An asparagine on a β-strand, flanked by two valines, marks this site on the DRBM domain-containing protein of Russula ochroleuca. The binder is a nanobody.

Target: MADPVRDLNNFLHSQPGGSATKNLMWNSRKEGPEHDTAYHVTAVFRGVNVGVGHGSSMGSAKRNASVQALEYLRQHVPPGL

Starting nanobody: QVQLVESGGGSVQAGGSLRLSCAASGVTLSKYSVGWFRQAPGKQREFVAAINSDDDSTYYADSVKGRFTITRDNAKNTMYLQMDSLKPEDTAVYYCNALRITPYGKFYDYWGQGTQVTVSS

Predicted starting complex, target first:
Amino acid sequence: MADPVRDLNNFLHSQPGGSATKNLMWNSRKEGPEHDTAYHVTAVFRGVNVGVGHGSSMGSAKRNASVQALEYLRQHVPPGL
Amino acid sequence: QVQLVESGGGSVQAGGSLRLSCAASGVTLSKYSVGWFRQAPGKQREFVAAINSDDDSTYYADSVKGRFTITRDNAKNTMYLQMDSLKPEDTAVYYCNALRITPYGKFYDYWGQGTQVTVSS
Repeated sequence: MADPVRDLNNFLHSQPGGSATKNLMWNSRKEGPEHDTAYHVTAVFRGVNVGVGHGSSMGSAKRNASVQALEYLRQHVPPGL
Repeated sequence: QVQLVESGGGSVQAGGSLRLSCAASGVTLSKYSVGWFRQAPGKQREFVAAINSDDDSTYYADSVKGRFTITRDNAKNTMYLQMDSLKPEDTAVYYCNALRITPYGKFYDYWGQGTQVTVSS
């Protein structure tokens, strides 16, 4: 059972120096009519867009952005994350 | 072909100033989140500063806040790091970075070759 938002938060909490989750921000927007609204979420880590997601709900857009962010952050094991 | 070229590094006395430049070709920097990282001898690379691609908000490592300023000149496709009140602890190779992530799962992650900054007591 995949929960990419939880996985992203767990990854950031596991990094040296305590929780890095306070460096993670979310920008969101929605567009379209009430009955057919599209949601867009961007994960921003220390000012850098690290994930972008789209969905028919805020939750699904955030999950999709989290998948991309996690893929990026794991590949880039950056000092001082 | 994409290139990021750093310049402006050198040697300076503590308390002095330097301005680093990162000129880009092959990409339009305004579409990217851009940043500076540094690596001192025997240490891991660390984050210095970034500009967000969407709203141009700036972020700084605690160790440089109030002393360093990141800016971007979109007309020149160049970003800058103004470094004031330099300390010996700022001695490092400084790298510029440009990152763009698309909803299609692609990462466009470009790095410069680095420029040396040396701050002597």

Nothing here is measured: structures and outcomes alike are computed predictions. Numbering is sequential along each chain, with no antibody scheme. Each step mutates the parent sequence, meaning the best nanobody so far.

## Step 1: Positions 101 and 104

In terms of binding, is Ile101→Ala with Tyr104→Gly an improvement or a regression?

Prediction: Neither; it performs on par, and the parent sequence stays. In CDR3, Ile101 rests against target Val50, Gln68 and Tyr72, whereas alanine meets only target Gly51. Binder Leu99 picks up target Val50, perhaps compensating. Position 104 has no stable contact either way.

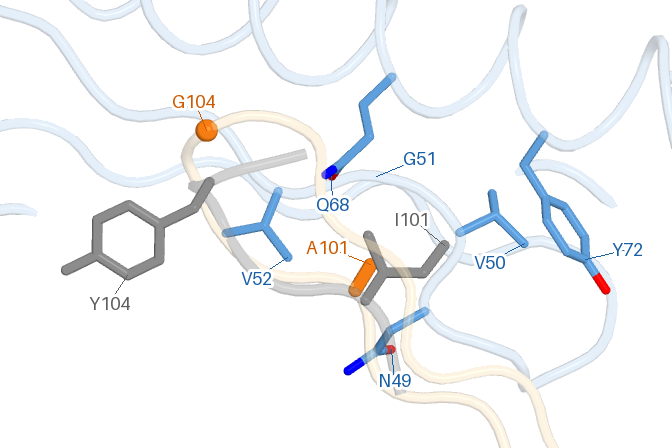
Ile101→Ala and Tyr104→Gly, old side chains gray and new ones orange, with target Val50, Gly51, Gln68 and Tyr72 in blue. These views use one predicted model apiece and draw its polar contacts as dashes; the text goes by what most predictions agree on, which may be fewer bonds.

## Step 2: Positions 99 and 101

Do Leu99→Asn and Ile101→Arg improve complementarity at the interface?

Prediction: Yes, binding improves, and both are carried forward. Position 99 keeps target Val48 but gives up Tyr72. Arg101 also leaves target Tyr72, but hydrogen-bonds to the backbone of Asn49 and Val50 and lies against Val52 and Gln68. Arginine plausibly suits this strand because its long stem covers valine while its tip donates hydrogen bonds, though either mutation could supply the gain.

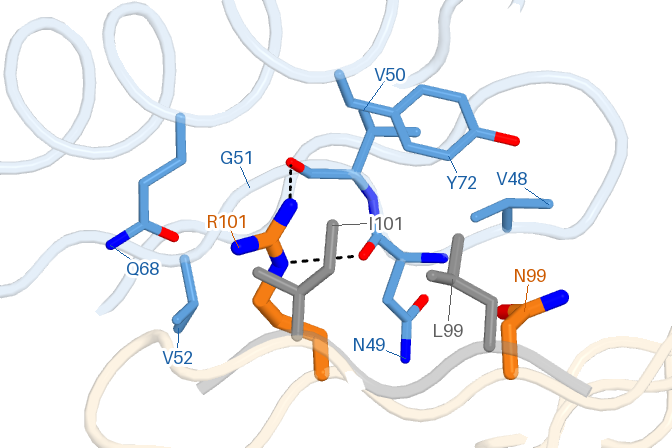
Leu99→Asn and Ile101→Arg with target Val48, Asn49, Val50 and Val52.

## Step 3: Positions 105 and 107

With Gly105→Ala and Phe107→Leu, would the nanobody lose grip?

Prediction: Yes, its grip would loosen greatly, with no reliable bound structure. In the parent sequence, Phe107 sits on target Val48 and Tyr72, and Gly105 grazes target Gln68. Leucine may cover that hydrophobic patch poorly, or alanine may restrict the loop.

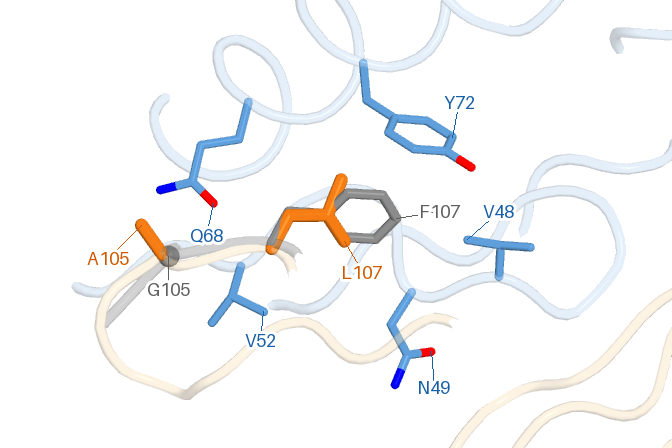
Gly105→Ala and Phe107→Leu with target Val48, Gln68 and Tyr72.

## Step 4: Positions 102 and 107

Is Thr102→Asp with Phe107→Ala an improvement or a regression?

Prediction: A large regression, leaving the nanobody's placement uncertain. Thr102 only brushes target Val52, while alanine removes the ring that meets target Val48 and Tyr72. Losing Phe107 is again a suspect, although the new charge could also hurt.

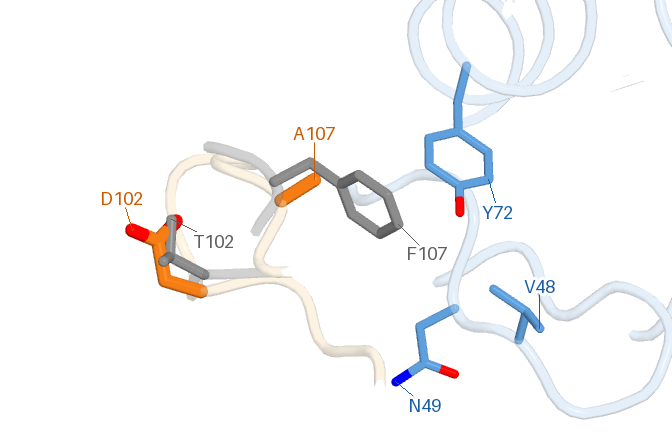
Thr102→Asp and Phe107→Ala with target Val48, Asn49 and Tyr72.

## Step 5: Positions 52 and 54

Do Asn52→Ser and Asp54→Ser improve the fit to the target?

Prediction: No, binding worsens sharply, and no convincing complex emerges. Both original CDR2 residues hydrogen-bond to target Asn49, and Asn52 also bonds to the target's Gly47 backbone. Serines may be too short to preserve this arrangement.

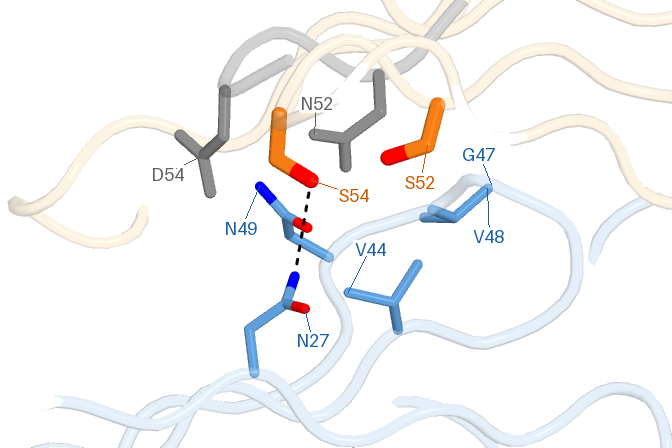
Asn52→Ser and Asp54→Ser with target Gly47 and Asn49.

## Step 6: Positions 103 and 106

Would a variant with Pro103→Phe and Lys106→Glu lose grip?

Prediction: No, its grip would tighten, and both mutations join the parent sequence. Phe103 retains proline's backbone hydrogen bond to target His54 and adds packing against His40 and His54. An aromatic ring suits flat histidine side chains, making this the likelier cause. Position 106 makes no lasting contact, but its charge reversal may contribute.

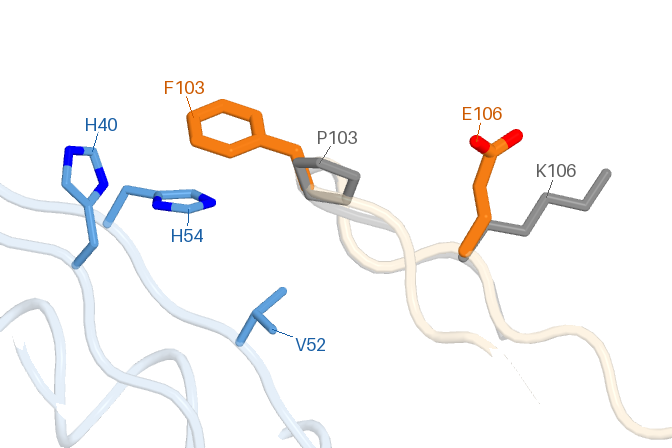
Pro103→Phe and Lys106→Glu with target His40, Val52 and His54.

## Step 7: Positions 54, 59, 101 and 102

Are Asp54→His, Tyr59→His, Arg101→Leu and Thr102→Arg together an improvement or a regression?

Prediction: A large regression, with no dependable binding geometry. Leucine cannot reproduce arginine's hydrogen bonds to the target strand. Asp54's bond to target Asn49 and Tyr59's packing against target Arg46 and Gly47 are also at risk, so the cause stays open.

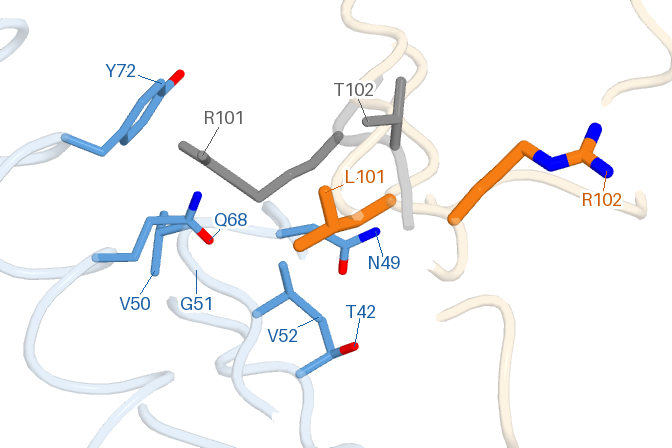
Arg101→Leu and Thr102→Arg with target Asn49, Val50 and Val52.

## Step 8: Positions 52 and 99

Do Asn52→Gln and Asn99→Gln improve complementarity?

Prediction: No, binding becomes much worse, and the complex is poorly defined. Asn52 bonds to target Gly47 and Asn49, while Asn99 touches target Val48. Glutamine keeps the amide but adds a carbon, suggesting that length matters at one or both positions.

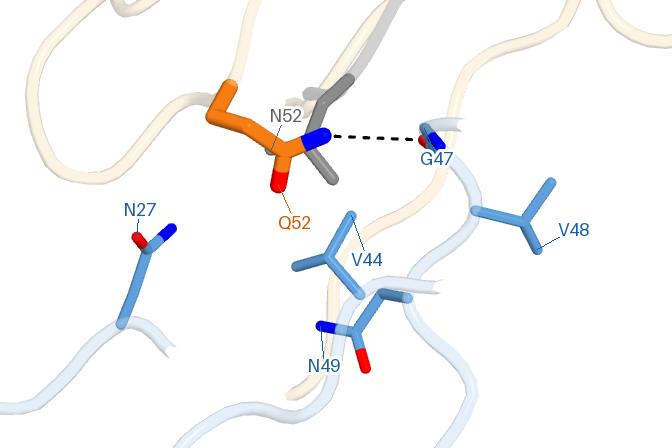
Asn52→Gln with target Gly47, Val48 and Asn49.

## Step 9: Positions 33 and 34

With Ser33→Glu and Val34→Thr, would the nanobody lose grip?

Prediction: No, its grip stays about the same, and the parent sequence is unchanged. In CDR1, position 33 trades a hydrogen bond to the target's Gly47 backbone for packing against Val44; position 34 has no steady contact. Binder Asn52 leaves target Gly47 and Asn49 for Met25, and the framework gains contacts with target Pro79 and Gly80. Gains and losses appear to cancel.

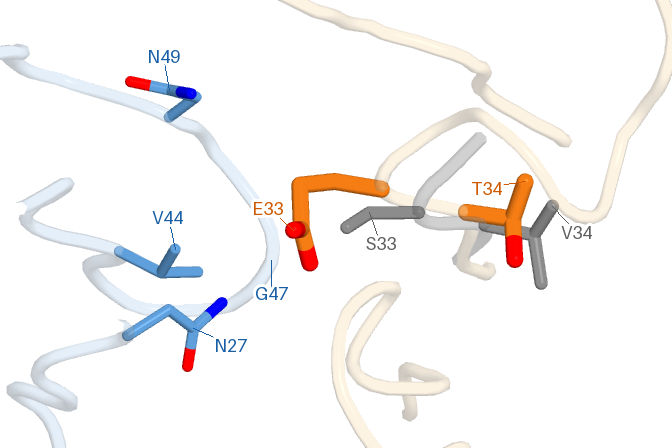
Ser33→Glu and Val34→Thr with target Val44, Gly47 and Asn49, the old binder overlaid on the new pose.

## Step 10: Positions 101 and 103

Is Arg101→Gly with Phe103→Pro an improvement or a regression?

Prediction: A large regression, without a trustworthy bound structure. Glycine removes the side chain running along target Asn49 to Val52, and proline removes the aromatic ring against target His40 and His54. CDR3 probably loses support at both places.

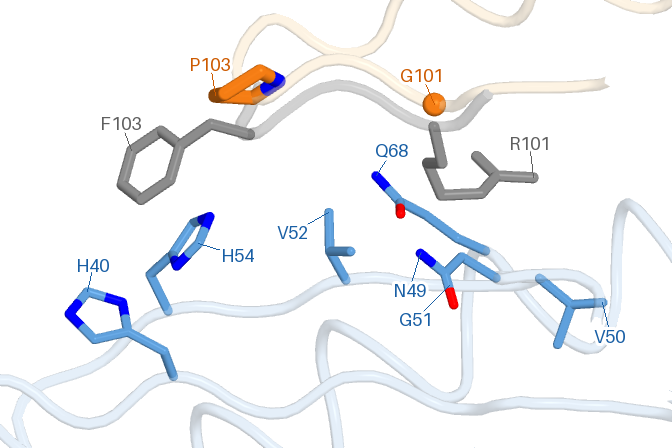
Arg101→Gly and Phe103→Pro with target His40, Asn49, Val52 and His54, the variant overlaid on the parent's pose.

## Step 11: Positions 51, 52, 59 and 101

Do Ile51→Pro, Asn52→Asp, Tyr59→Arg and Arg101→Ser improve the fit?

Prediction: No, binding deteriorates greatly, and the nanobody cannot be placed reliably. Ile51 hardly meets the target, but proline could distort its strand. The other mutations alter residues that hold target Arg46, Gly47 and Asn49 to Val52, so several explanations fit.

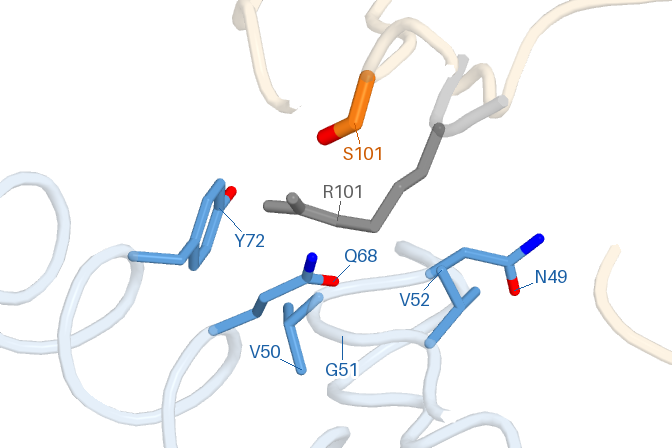
Arg101→Ser with target Asn49, Val50 and Val52, the variant overlaid on the parent's pose.

## Step 12: Positions 101 and 109

Would a variant with Arg101→Phe and Asp109→Glu lose grip?

Prediction: Yes, its grip would loosen severely, with no clear binding mode. Asp109 only skims target His76, which points suspicion at position 101. Phenylalanine offers bulk, but its ring cannot replace arginine's hydrogen bonds to the target backbone.

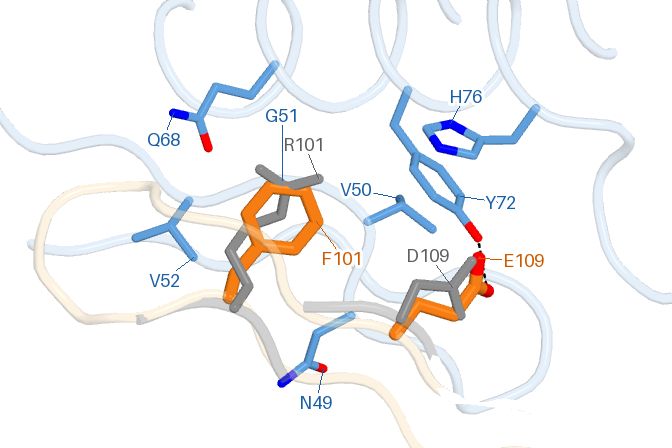
Arg101→Phe and Asp109→Glu with target Asn49, Val50 and His76.

## Step 13: Positions 33, 34, 54 and 109

Are Ser33→Glu, Val34→Thr, Asp54→Ser and Asp109→Glu together an improvement or a regression?

Prediction: An improvement, and all four are carried forward. Position 33 leaves target Gly47 to lie against Val44 and Asn49. Binder Asn52 and Ser54 now hydrogen-bond to target Asn27 instead of Asn49, and binder Tyr59 bonds to the target's Gly47 backbone. Thr34 and Glu109 have no persistent target contact.

The mutations at 33 and 34 are neutral in step 9, so the gain seems to need at least one of the others. A small, uncharged Ser54 may sit better beside Glu33 than another acid does. It also appears in the poor variant of step 5, a reason to judge mutations in context.

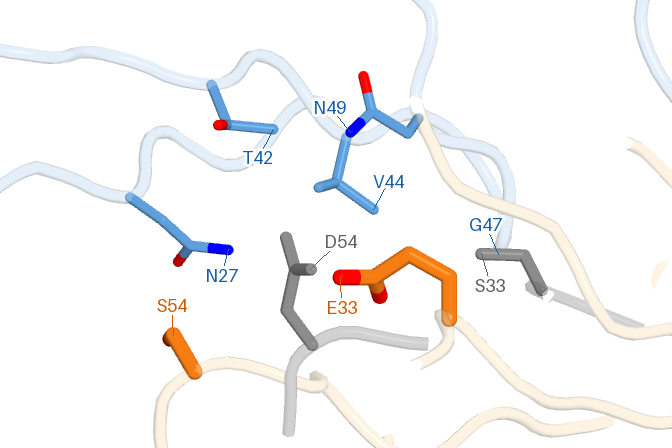
Ser33→Glu and Asp54→Ser with target Asn27, Val44 and Asn49.

## Step 14: Positions 103 and 105

Do Phe103→Gln and Gly105→Glu improve complementarity?

Prediction: No, binding worsens greatly. Gln103 loses target His40 and scarcely reaches His54. Glu105 gains a hydrogen bond to target Gln68, but this apparently cannot offset losing the aromatic packing, glycine's flexibility, or both.

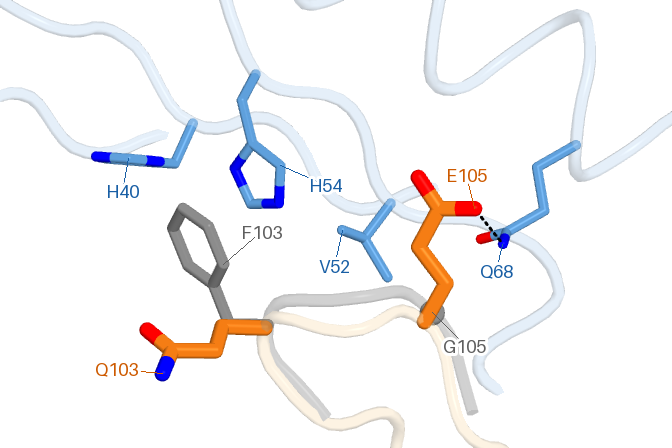
Phe103→Gln and Gly105→Glu with target His40, His54 and Gln68.

## Step 15: Positions 101 and 103

With Arg101→Gly and Phe103→Leu, would the nanobody lose grip?

Prediction: Yes, its grip would be far looser. Gly101 loses arginine's hydrogen bonds and only grazes the target strand. Leu103 meets target Val52, Gly53 and His54, but lacks the His40 contact and the backbone bond to His54. The remaining packing seems insufficient.

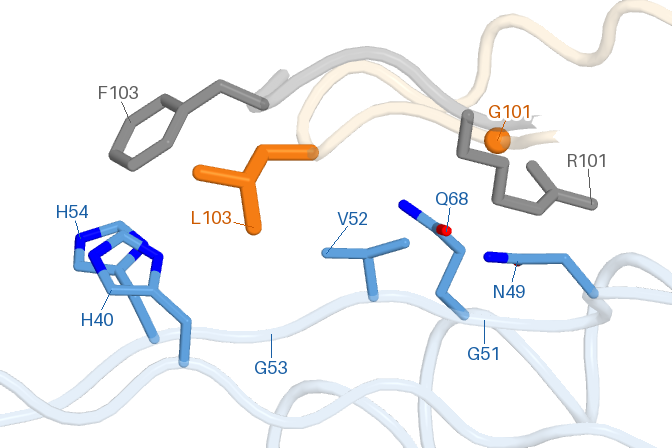
Arg101→Gly and Phe103→Leu with target His40, Asn49, Val52 and His54.

## Step 16: Positions 54 and 101

Is Ser54→Asp with Arg101→Ile an improvement or a regression?

Prediction: A large regression. Ile101 still touches target Asn49, Gly51 and Val52, but without hydrogen bonds. Asp54 exchanges the bond to target Asn27 for one to the Ser28 backbone. The missing arginine bonds are a likely cause, though restoring an acid near binder Glu33 may also matter.

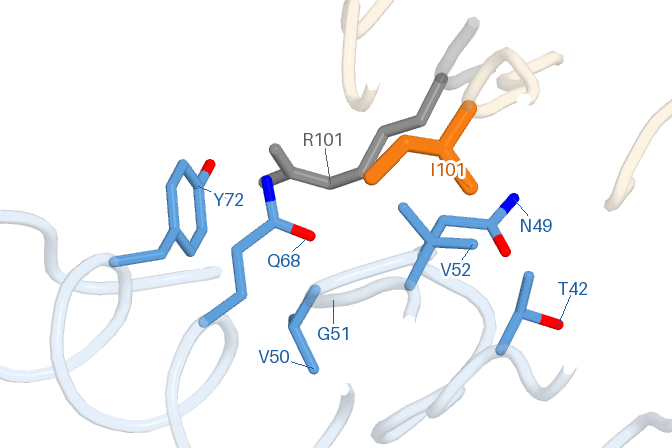
Arg101→Ile with target Asn49, Gly51 and Val52.

## The resulting design

The best design comes from step 13, includes the mutations of steps 2 and 6, and is predicted to bind far better than the start.

Final nanobody: QVQLVESGGGSVQAGGSLRLSCAASGVTLSKYETGWFRQAPGKQREFVAAINSSDDSTYYADSVKGRFTITRDNAKNTMYLQMDSLKPEDTAVYYCNANRRTFYGEFYEYWGQGTQVTVSS

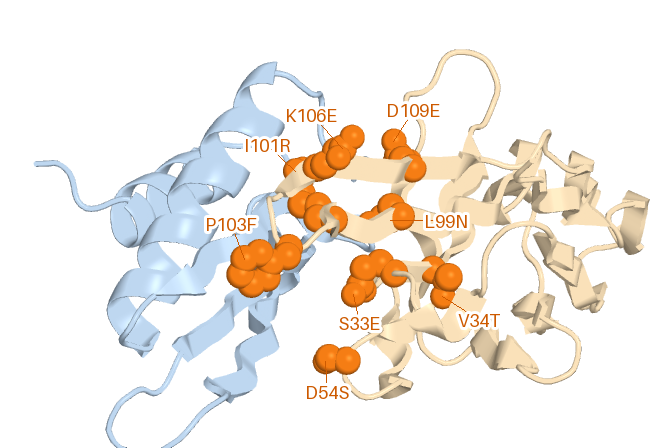
The final complex, with the target pale blue, the nanobody pale orange and side chains that differ from the start as orange spheres.

## What this target wants

Because the mutations all come in groups, preferences at single positions are inferences. The predictions favor a CDR3 with arginine at 101, hydrogen-bonding to the target backbone at Asn49 and Val50. They favor aromatic rings on either side: Phe103 against target His40 and His54, and Phe107 against target Val48 and Tyr72. A short amide at 99 bonds to the target backbone at Gly47 and Asn49.

Outside CDR3, they favor compact polar residues, Asn52 and Ser54, facing target Asn27, together with Glu33 against target Val44 and Asn49, and Tyr59 at target Met25 and Gly47.

The changes to avoid are those found in combinations predicted to bind far worse: replacing Arg101 with a small or hydrophobic residue, removing the aromatic ring at 103 or 107, substituting Asn52 or Tyr59, and enlarging Gly105.